# Mutational analysis of a minibinder against a hemerythrin family protein

The surface covered by the binder was a largely helical face of a hemerythrin family protein from a Rhodospirillaceae bacterium, where aliphatic and aromatic side chains lay among polar and charged ones. A 94-residue minibinder addressed this face through its third and fourth helices. All structures and binding outcomes described here were computational predictions, and none was measured.

Target sequence: MNWKNEYSVGVAKFDDDHVIILNLIDTYLTQSDSGLDLKTVRFIIDQLGDYSQSHFKAEEEYMTEIGFPRMEDHRRRHHEMLDQLTYIRDQCEKGEVSVVEVTAKFLHDWWNNHILIEDMAYKRFADSGQA

Starting binder sequence: SRRLRELKEELKRALRELRRTRDVEEFKRKLRELLEKYPAEDVGMMLFEAIKEVMPEPRIHRIANAIFFALAQGAGKEGIEEAERILERLKRMQ

The predicted pose of the binder on its target:
Amino acid sequence: MNWKNEYSVGVAKFDDDHVIILNLIDTYLTQSDSGLDLKTVRFIIDQLGDYSQSHFKAEEEYMTEIGFPRMEDHRRRHHEMLDQLTYIRDQCEKGEVSVVEVTAKFLHDWWNNHILIEDMAYKRFADSGQA
Amino acid sequence: SRRLRELKEELKRALRELRRTRDVEEFKRKLRELLEKYPAEDVGMMLFEAIKEVMPEPRIHRIANAIFFALAQGAGKEGIEEAERILERLKRMQ
């Protein structure tokens, strides 16, 4: 996974979190492509859950602090992702290999879109307040 | 499992020693020893957890994540060498 400056949301801590999350997803995709090791994937999903929950809480506090007007929509998307991670974690624990294989692309697409579009909206808002 | 917990505890001890002595070459030697005994993926997972427990700063977690990615690829010598190069960055962040 190659981090690029265009992924930056202007907050170093959030950028660090995003790098971790995206790299975990890349590892998941690699496992899905090259022979799924369910033990490794379960580990990845556990880490994704931990980092996402902590990250979303900190992001929501930041959006409140800056007065981001679309914070409620953003919180709803965060809640939806946490629900999906809980579901995927449960499927991993049950050994549902077919479900685990198809969700890697979903996570990849969701997180890339979330960072590049949805998180960038609060960066643009913060930047415009400075201009 | 018990085997993975033992692996993690070995890695935590090695990390604490690394923090105390700053002897990266001794840590690399220990890492290579464990990679001969355990699958690279298991070592990667347990090292990731060990770093999180011993060095809780989120910025340092990026290094642990990169090492995990390198070892989880199941790469032989090249994956180990990449992991060791990444470890040099962790030393500088202590």
């Amino acid at each position: 996974m190659n981090w690029k400056n265009e992924y930056s949301v202007g907050v170093a801590k959030f950028d660090d979190d995003h790098v971790i999350i995206l790299n975990l997803i890349d590892t998941y995709l690699t496992q899905s492509d090259s022979g799924l090791d369910l033990k490794t994937v379960r580990f990845i999903i556990d880490q994704l859950g931990d980092y996402s929950q902590s990250h979303f809480k900190a992001e929501e506090e930041y959006m409140t602090e800056i007065g981001f007007p679309r914070m409620e929509d953003h919180r709803r998307r965060h809640h939806e992702m946490l629900d999906q991670l809980t579901y995927i974690r449960d499927q991993c624990e049950k050994g549902e290999v077919s479900v685990v294989e198809v969700t890697a692309k979903f996570l990849h697409d969701w997180w890339n879109n979330h960072i590049l579009i949805e998180d960038m909206a609060y960066k643009r808002f913060a930047d415009s307040g400075q201009a | 499992s018990r085997r993975l917990r033992e692996l993690k505890e070995e890695l935590k001890r090695a990390l604490r020693e690394l923090r105390r002595t700053r002897d990266v070459e001794e840590f690399k030697r220990k890492l290579r020893e464990l990679l001969e005994k355990y699958p690279a993926e298991d070592v990667g997972m347990m090292l990731f957890e060990a770093i999180k427990e011993v060095m809780p700063e989120p910025r340092i977690h990026r290094i642990a994540n990169a090492i995990f990615f390198a070892l989880a690829q199941g790469a032989g010598k090249e994956g180990i060498e990449e992991a060791e190069r990444i470890l040099e960055r962790l030393k500088r962040m202590q």

Every mutation was made in the binder. Each mutant was built from, and compared with, the working design, meaning the best sequence found up to that point.

## 1. Met45Glu/His61Tyr/Lys91Glu

Met45Glu/His61Tyr/Lys91Glu was disfavored by the calculation. Binder Met45 had rested against target Lys39 and Phe43, and His61 had hydrogen-bonded to target Tyr51, while Lys91 had no consistent partner. The mutant could not be placed reliably, so its contacts were unknown. A carboxylate beside the target's Phe43 ring may have been costly, but no mutation could be blamed alone.

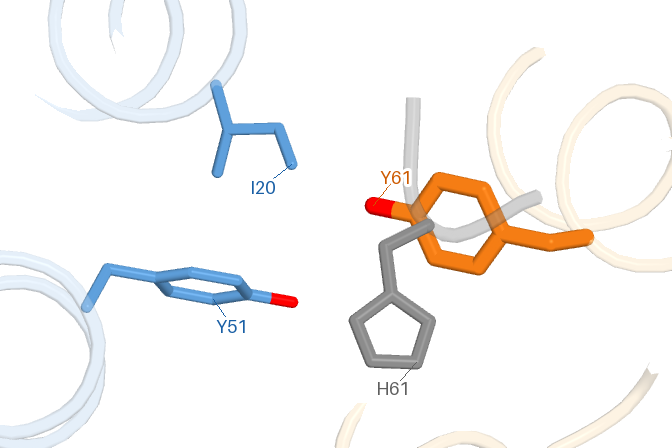
His61Tyr beside target Ile20 and Tyr51, with the old side chain in gray, the new one in orange and target residues in blue. Dashes in these pictures mark polar contacts in a single prediction; some don't hold up in repeat predictions, and the text doesn't count them.

## 2. His61Trp

His61Trp was predicted to destabilize the complex, and no dependable binding mode emerged. The larger indole may have been unable to reproduce histidine's hydrogen bond to target Tyr51 in the available space. The working design kept His61.

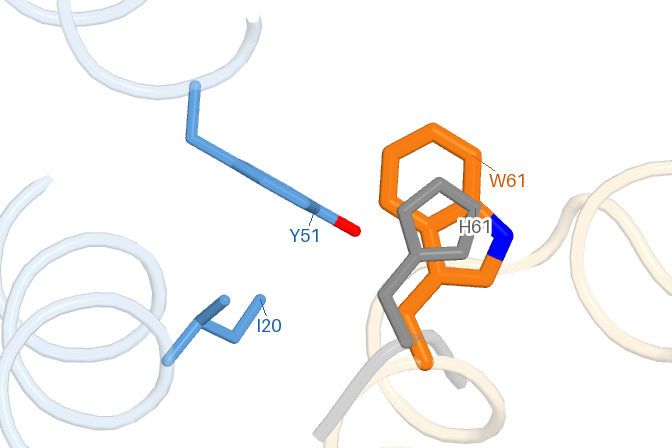
His61Trp with target Ile20 and Tyr51.

## 3. Leu4Ile/Glu41Leu/His61Ser

Leu4Ile/Glu41Leu/His61Ser scored below the working design, with an uncertain orientation. Binder Leu4 had made no lasting target contact, and Glu41 had only grazed target Thr40. Suspicion therefore fell on Ser61, possibly too short to reach target Tyr51, although its effect was not isolated.

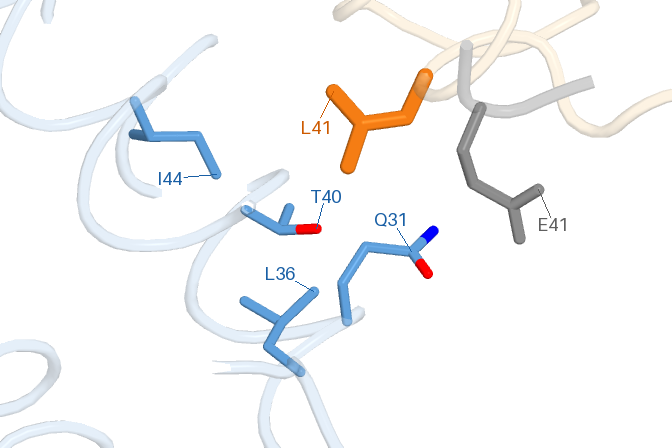
Glu41Leu near target Gln31, Leu36, Thr40 and Ile44.

## 4. Glu41Ser/Met45Thr/Gln73His

With Glu41Ser/Met45Thr/Gln73His, predicted affinity decreased and the binder's placement became unclear. Threonine, short and branched, may have failed to cover target Lys39 and Phe43 as the flexible methionine had. The mutant also altered binder Gln73, which had lain against target Thr30, and the peripheral Glu41, leaving the cause unresolved.

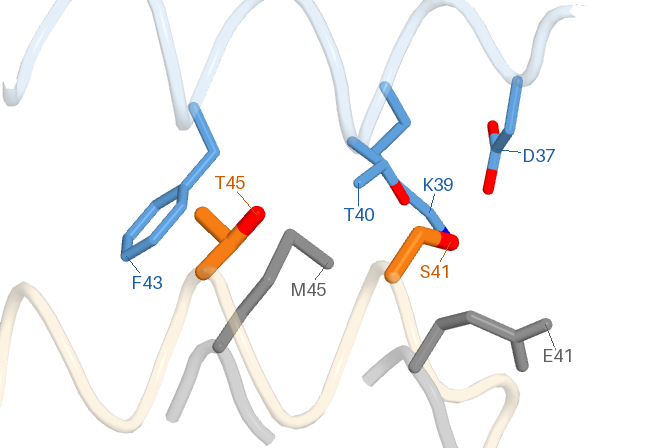
Met45Thr and Glu41Ser with target Asp37, Lys39, Thr40 and Phe43.

## 5. Met45Glu/Asn65Ile

The calculation disfavored Met45Glu/Asn65Ile and gave no trustworthy arrangement of the two chains. Binder Asn65 had touched target Ile20 and hydrogen-bonded to its backbone. Isoleucine's branched side chain might have crowded that close approach, or the charge replacing Met45 might have disturbed the packing on target Phe43.

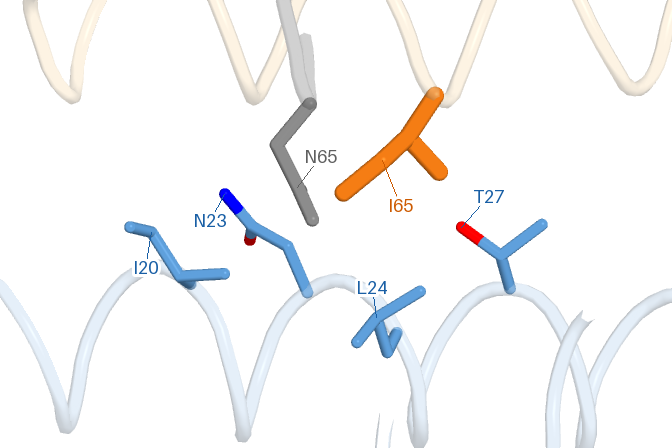
Asn65Ile among target Ile20, Asn23, Leu24 and Thr27.

## 6. Phe48Leu/Phe69Ile

Phe48Leu/Phe69Ile lowered the predicted affinity. Binder Phe48 had been seated against target Phe43, Gln47 and Tyr51, and Phe69 against target Asp26 and Thr27. Both replacements remained hydrophobic but gave up a broad, flat ring, suggesting that shape mattered at one or both sites. The modelled complex was too uncertain to confirm this.

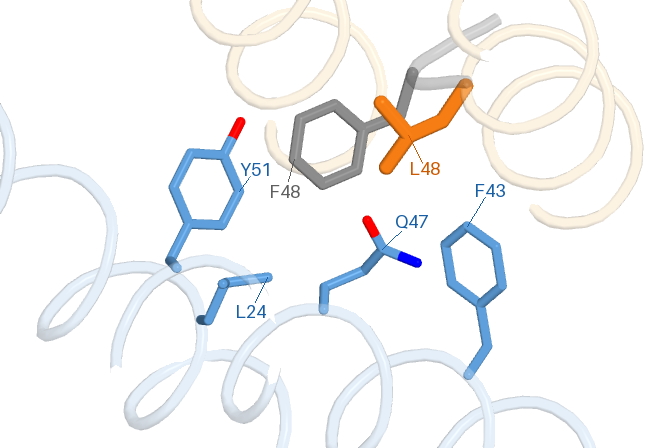
Phe48Leu with target Leu24, Phe43, Gln47 and Tyr51.

## 7. Lys52Arg/Phe68Met/Ala72Phe

Lys52Arg/Phe68Met/Ala72Phe was predicted to destabilize the complex, and its geometry was poorly defined. Binder Phe68 had occupied a mostly nonpolar patch formed by target Leu24, Thr27, Phe43 and Ile44, which methionine may have filled less well. Changes at Lys52, which had hydrogen-bonded to target Gln47 and leaned on Tyr51, or at Ala72, which had a backbone hydrogen bond with target Gln31, could also have contributed.

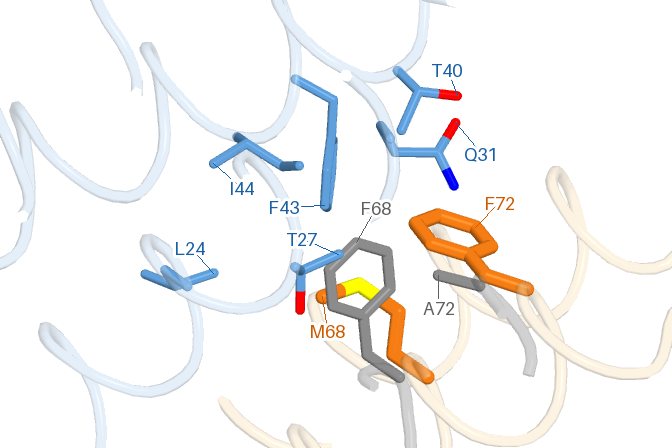
Phe68Met and Ala72Phe with target Leu24, Thr27, Gln31, Phe43 and Ile44.

## 8. Phe68Tyr/Ala72Tyr

Phe68Tyr/Ala72Tyr scored below the working design and lacked a credible docking position. Tyr68 retained the ring but may have buried an unpaired hydroxyl near target Leu24 and Ile44. Alternatively, a large residue at binder position 72 may have obstructed the approach to target Gln31.

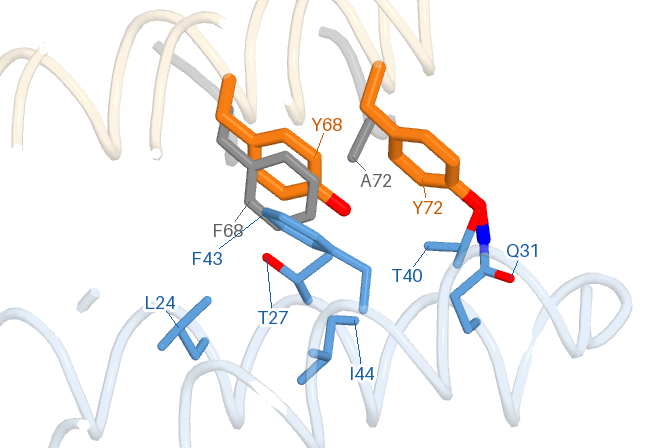
Phe68Tyr and Ala72Tyr with target Leu24, Thr27, Gln31, Phe43 and Ile44.

## 9. Glu41Gln

Glu41Gln left predicted affinity essentially unchanged. Where the glutamate had only brushed target Thr40, the neutral amide formed a hydrogen bond with it. Such a bond at the interface edge may have gained little over hydration, and the mutation was not retained.

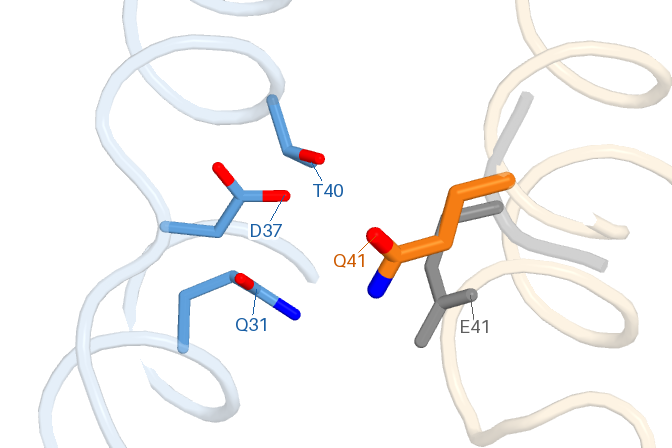
Glu41Gln near target Gln31, Asp37 and Thr40.

## 10. Ala72Arg/Gln73Leu

Ala72Arg/Gln73Leu was disfavored by the calculation, which could not position the binder with confidence. Leucine removed a polar group next to target Thr30, and arginine added bulk and charge next to target Gln31. The result was consistent with limited room at binder position 72, although every enlargement there had been accompanied by other mutations.

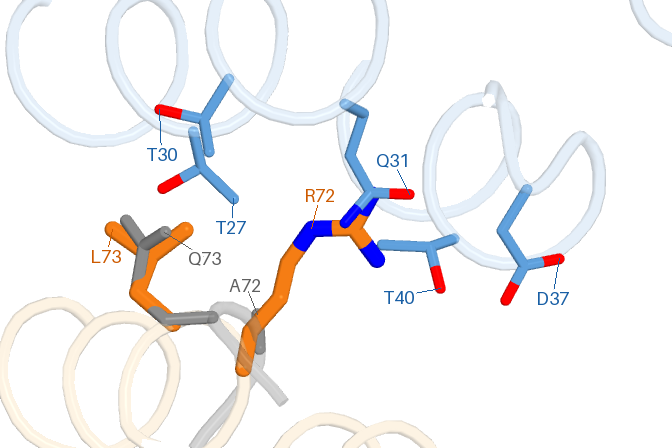
Ala72Arg and Gln73Leu with target Thr27, Thr30 and Gln31.

## 11. Phe48Tyr/Lys52Tyr/Arg59Tyr

Predicted affinity fell with Phe48Tyr/Lys52Tyr/Arg59Tyr, and no reliable complex was obtained. Binder Arg59 had made only glancing contact with target Asp16, whereas Phe48 and Lys52 had both engaged target Gln47 and Tyr51. An added hydroxyl and a rigid ring in place of lysine may have disrupted that shared packing.

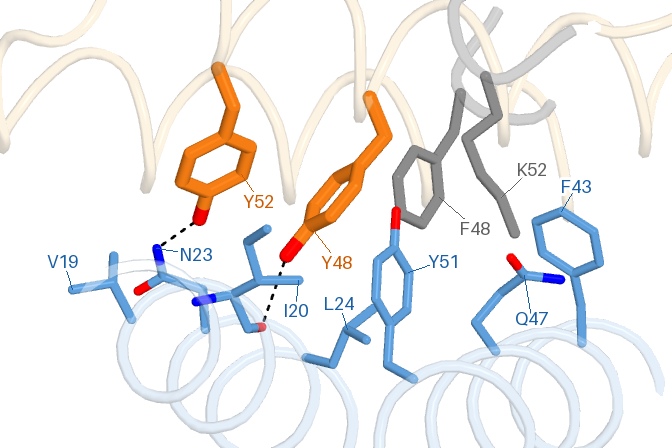
Phe48Tyr and Lys52Tyr with target Leu24, Phe43, Gln47 and Tyr51.

## 12. Glu41Lys/Phe68Gln

Glu41Lys/Phe68Gln was predicted to weaken binding, leaving the mode of association unresolved. A polar amide was probably a poor substitute for phenylalanine against target Leu24, Phe43 and Ile44, though the charge reversal near target Thr40 could not be excluded. The working design was still the starting sequence.

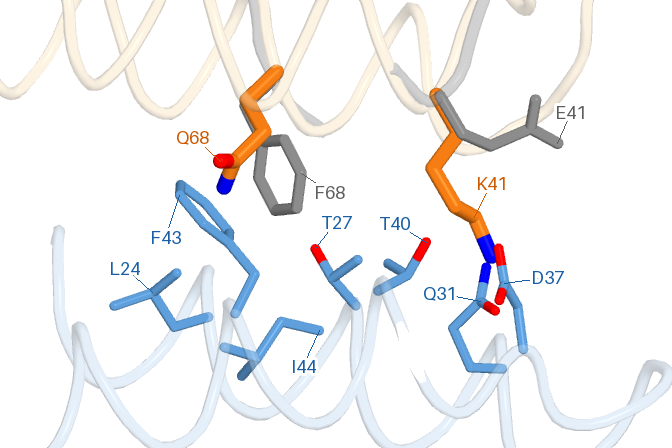
Phe68Gln and Glu41Lys with target Leu24, Asp37, Thr40, Phe43 and Ile44.

## 13. Pro58Arg

Pro58Arg was favored by the calculation. The proline, in binder helix 4, had scarcely reached target Ile20. Arginine formed a salt bridge with target Asp17, hydrogen-bonded to target Ser54 and lay against target Tyr51. Its length and guanidinium group thus engaged additional surface, apparently outweighing the nearby positive charge of target Lys13. This mutant became the working design.

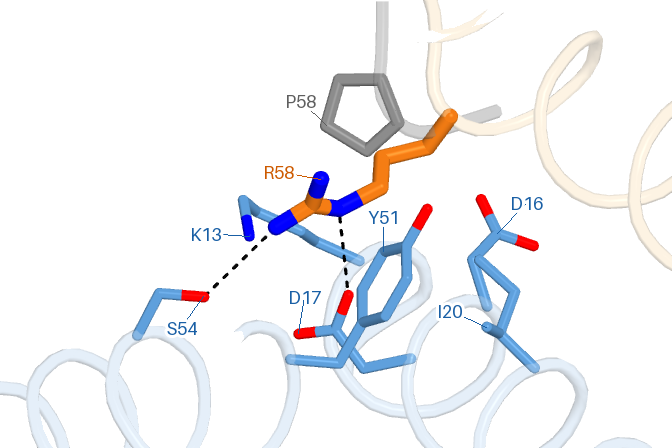
Pro58Arg with target Lys13, Asp16, Asp17, Ile20, Tyr51 and Ser54.

## 14. His61Gln/Asn65Ala

His61Gln/Asn65Ala scored far below the working design. Binder His61 had contacted target Ile20 and hydrogen-bonded to target Tyr51, while Asn65 had bonded to the Ile20 backbone. Alanine could not keep the latter bond, but with no convincing model of the mutant complex, the contacts did not explain so large a loss.

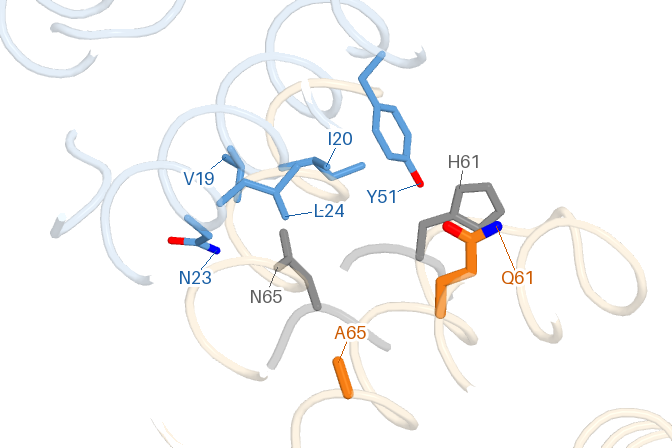
Asn65Ala and His61Gln with target Ile20, Asn23, Leu24 and Tyr51.

## 15. Glu41Ser/Glu49Ile/Asn65Ala

With Glu41Ser/Glu49Ile/Asn65Ala, predicted affinity increased greatly. In the working design, binder Glu41 had sat close to the like-charged target Asp37; serine removed that charge and only skimmed target Thr40. Ile49 lay on target Phe43, as the glutamate had. Ala65 exchanged the hydrogen bond to the target backbone for packing against target Ile20 and Asn23. Reduced repulsion and a closer fit were both plausible, but their shares could not be separated. All three mutations were carried forward.

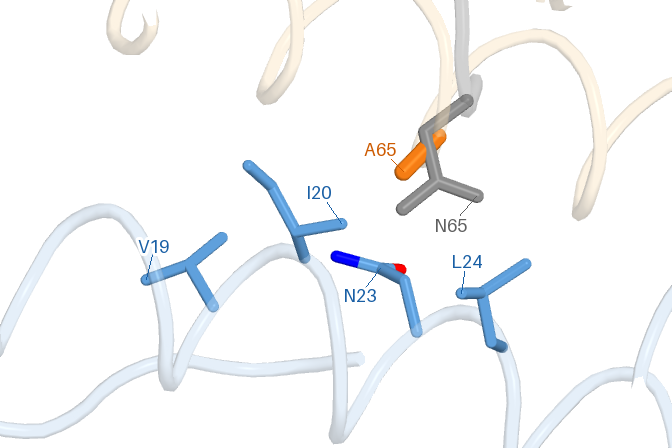
Asn65Ala with target Val19, Ile20, Asn23 and Leu24.

## 16. Ile49Glu/His61Gln

Ile49Glu/His61Gln was predicted to stabilize the complex and became the working design. The restored Glu49 still contacted target Phe43, and Gln61 preserved histidine's packing on target Ile20 and Tyr51 and its hydrogen bond to Tyr51. Binder Phe68 lost a contact with target Thr40, so the contacts offered no evident reason for the gain.

This sequence differed from the strongly disfavored mutant 14 only by Glu41Ser. Serine was therefore decisive in this background, perhaps by relieving repulsion from target Asp37. Because removing the same charge with Glu41Gln had been neutral in the starting design, the benefit seemed to depend on context or on serine's small size.

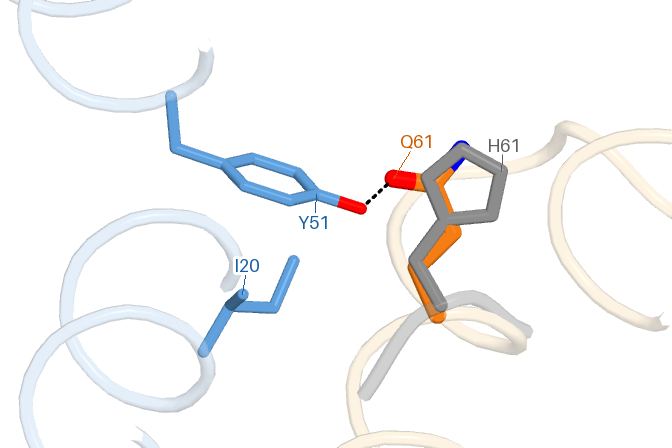
His61Gln with target Ile20 and Tyr51.

## 17. Phe69Trp

Phe69Trp scored about level with the working design. The indole covered target Asp26 and Thr27 just as the phenyl ring had, and binder Phe68 regained its contact with target Thr40. The site appeared to accept a larger aromatic residue without rewarding it, and Phe69 was kept.

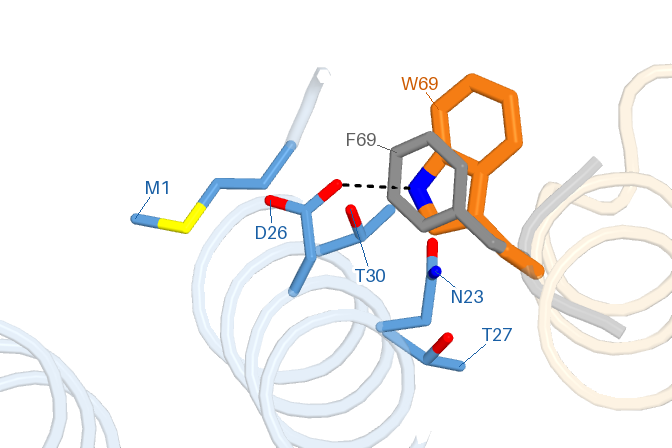
Phe69Trp with target Asn23, Asp26, Thr27 and Thr30.

## What the target asked of a binder

The best design was mutant 16, which carried Glu41Ser/Pro58Arg/His61Gln/Asn65Ala relative to the start. It scored far above the starting design, and its interface was predicted with confidence.

Final binder sequence: SRRLRELKEELKRALRELRRTRDVEEFKRKLRELLEKYPASDVGMMLFEAIKEVMPERRIQRIAAAIFFALAQGAGKEGIEEAERILERLKRMQ

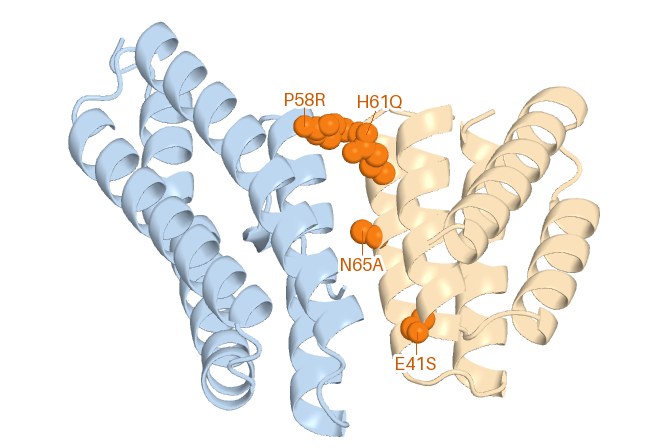
The whole final complex, with the target in pale blue, the binder in pale orange and side chains differing from the start as orange spheres.

The predictions favored a nonpolar center, with binder Phe48 and Phe68 on the patch around target Leu24 and Phe43, and Met45 alongside. An aromatic residue at binder position 69 covered target Asp26 and Thr27, while a small alanine at 65 fitted against target Ile20 and Asn23. Position 61 suited a medium-sized hydrogen-bonding residue directed at target Tyr51, with glutamine in the best design.

Around this center, the calculations favored binder Arg58 paired with target Asp17, and a small, neutral serine at 41 near target Asp37. The binder's Arg62 and Asp42 formed salt bridges with target Asp16 and Lys39, respectively, though neither was varied. Binder Lys52 and Gln73 supplied hydrogen bonds to target Gln47 and Thr30, and Glu49 rested on target Phe43.

The clearest features to avoid were tryptophan at binder position 61 and, alongside Arg58, Gln61 and Ala65, glutamate at 41. Mutants that replaced Met45, Phe48 or Phe68, or enlarged Ala72, were also consistently disfavored by the calculation, although that evidence came only from combined mutations.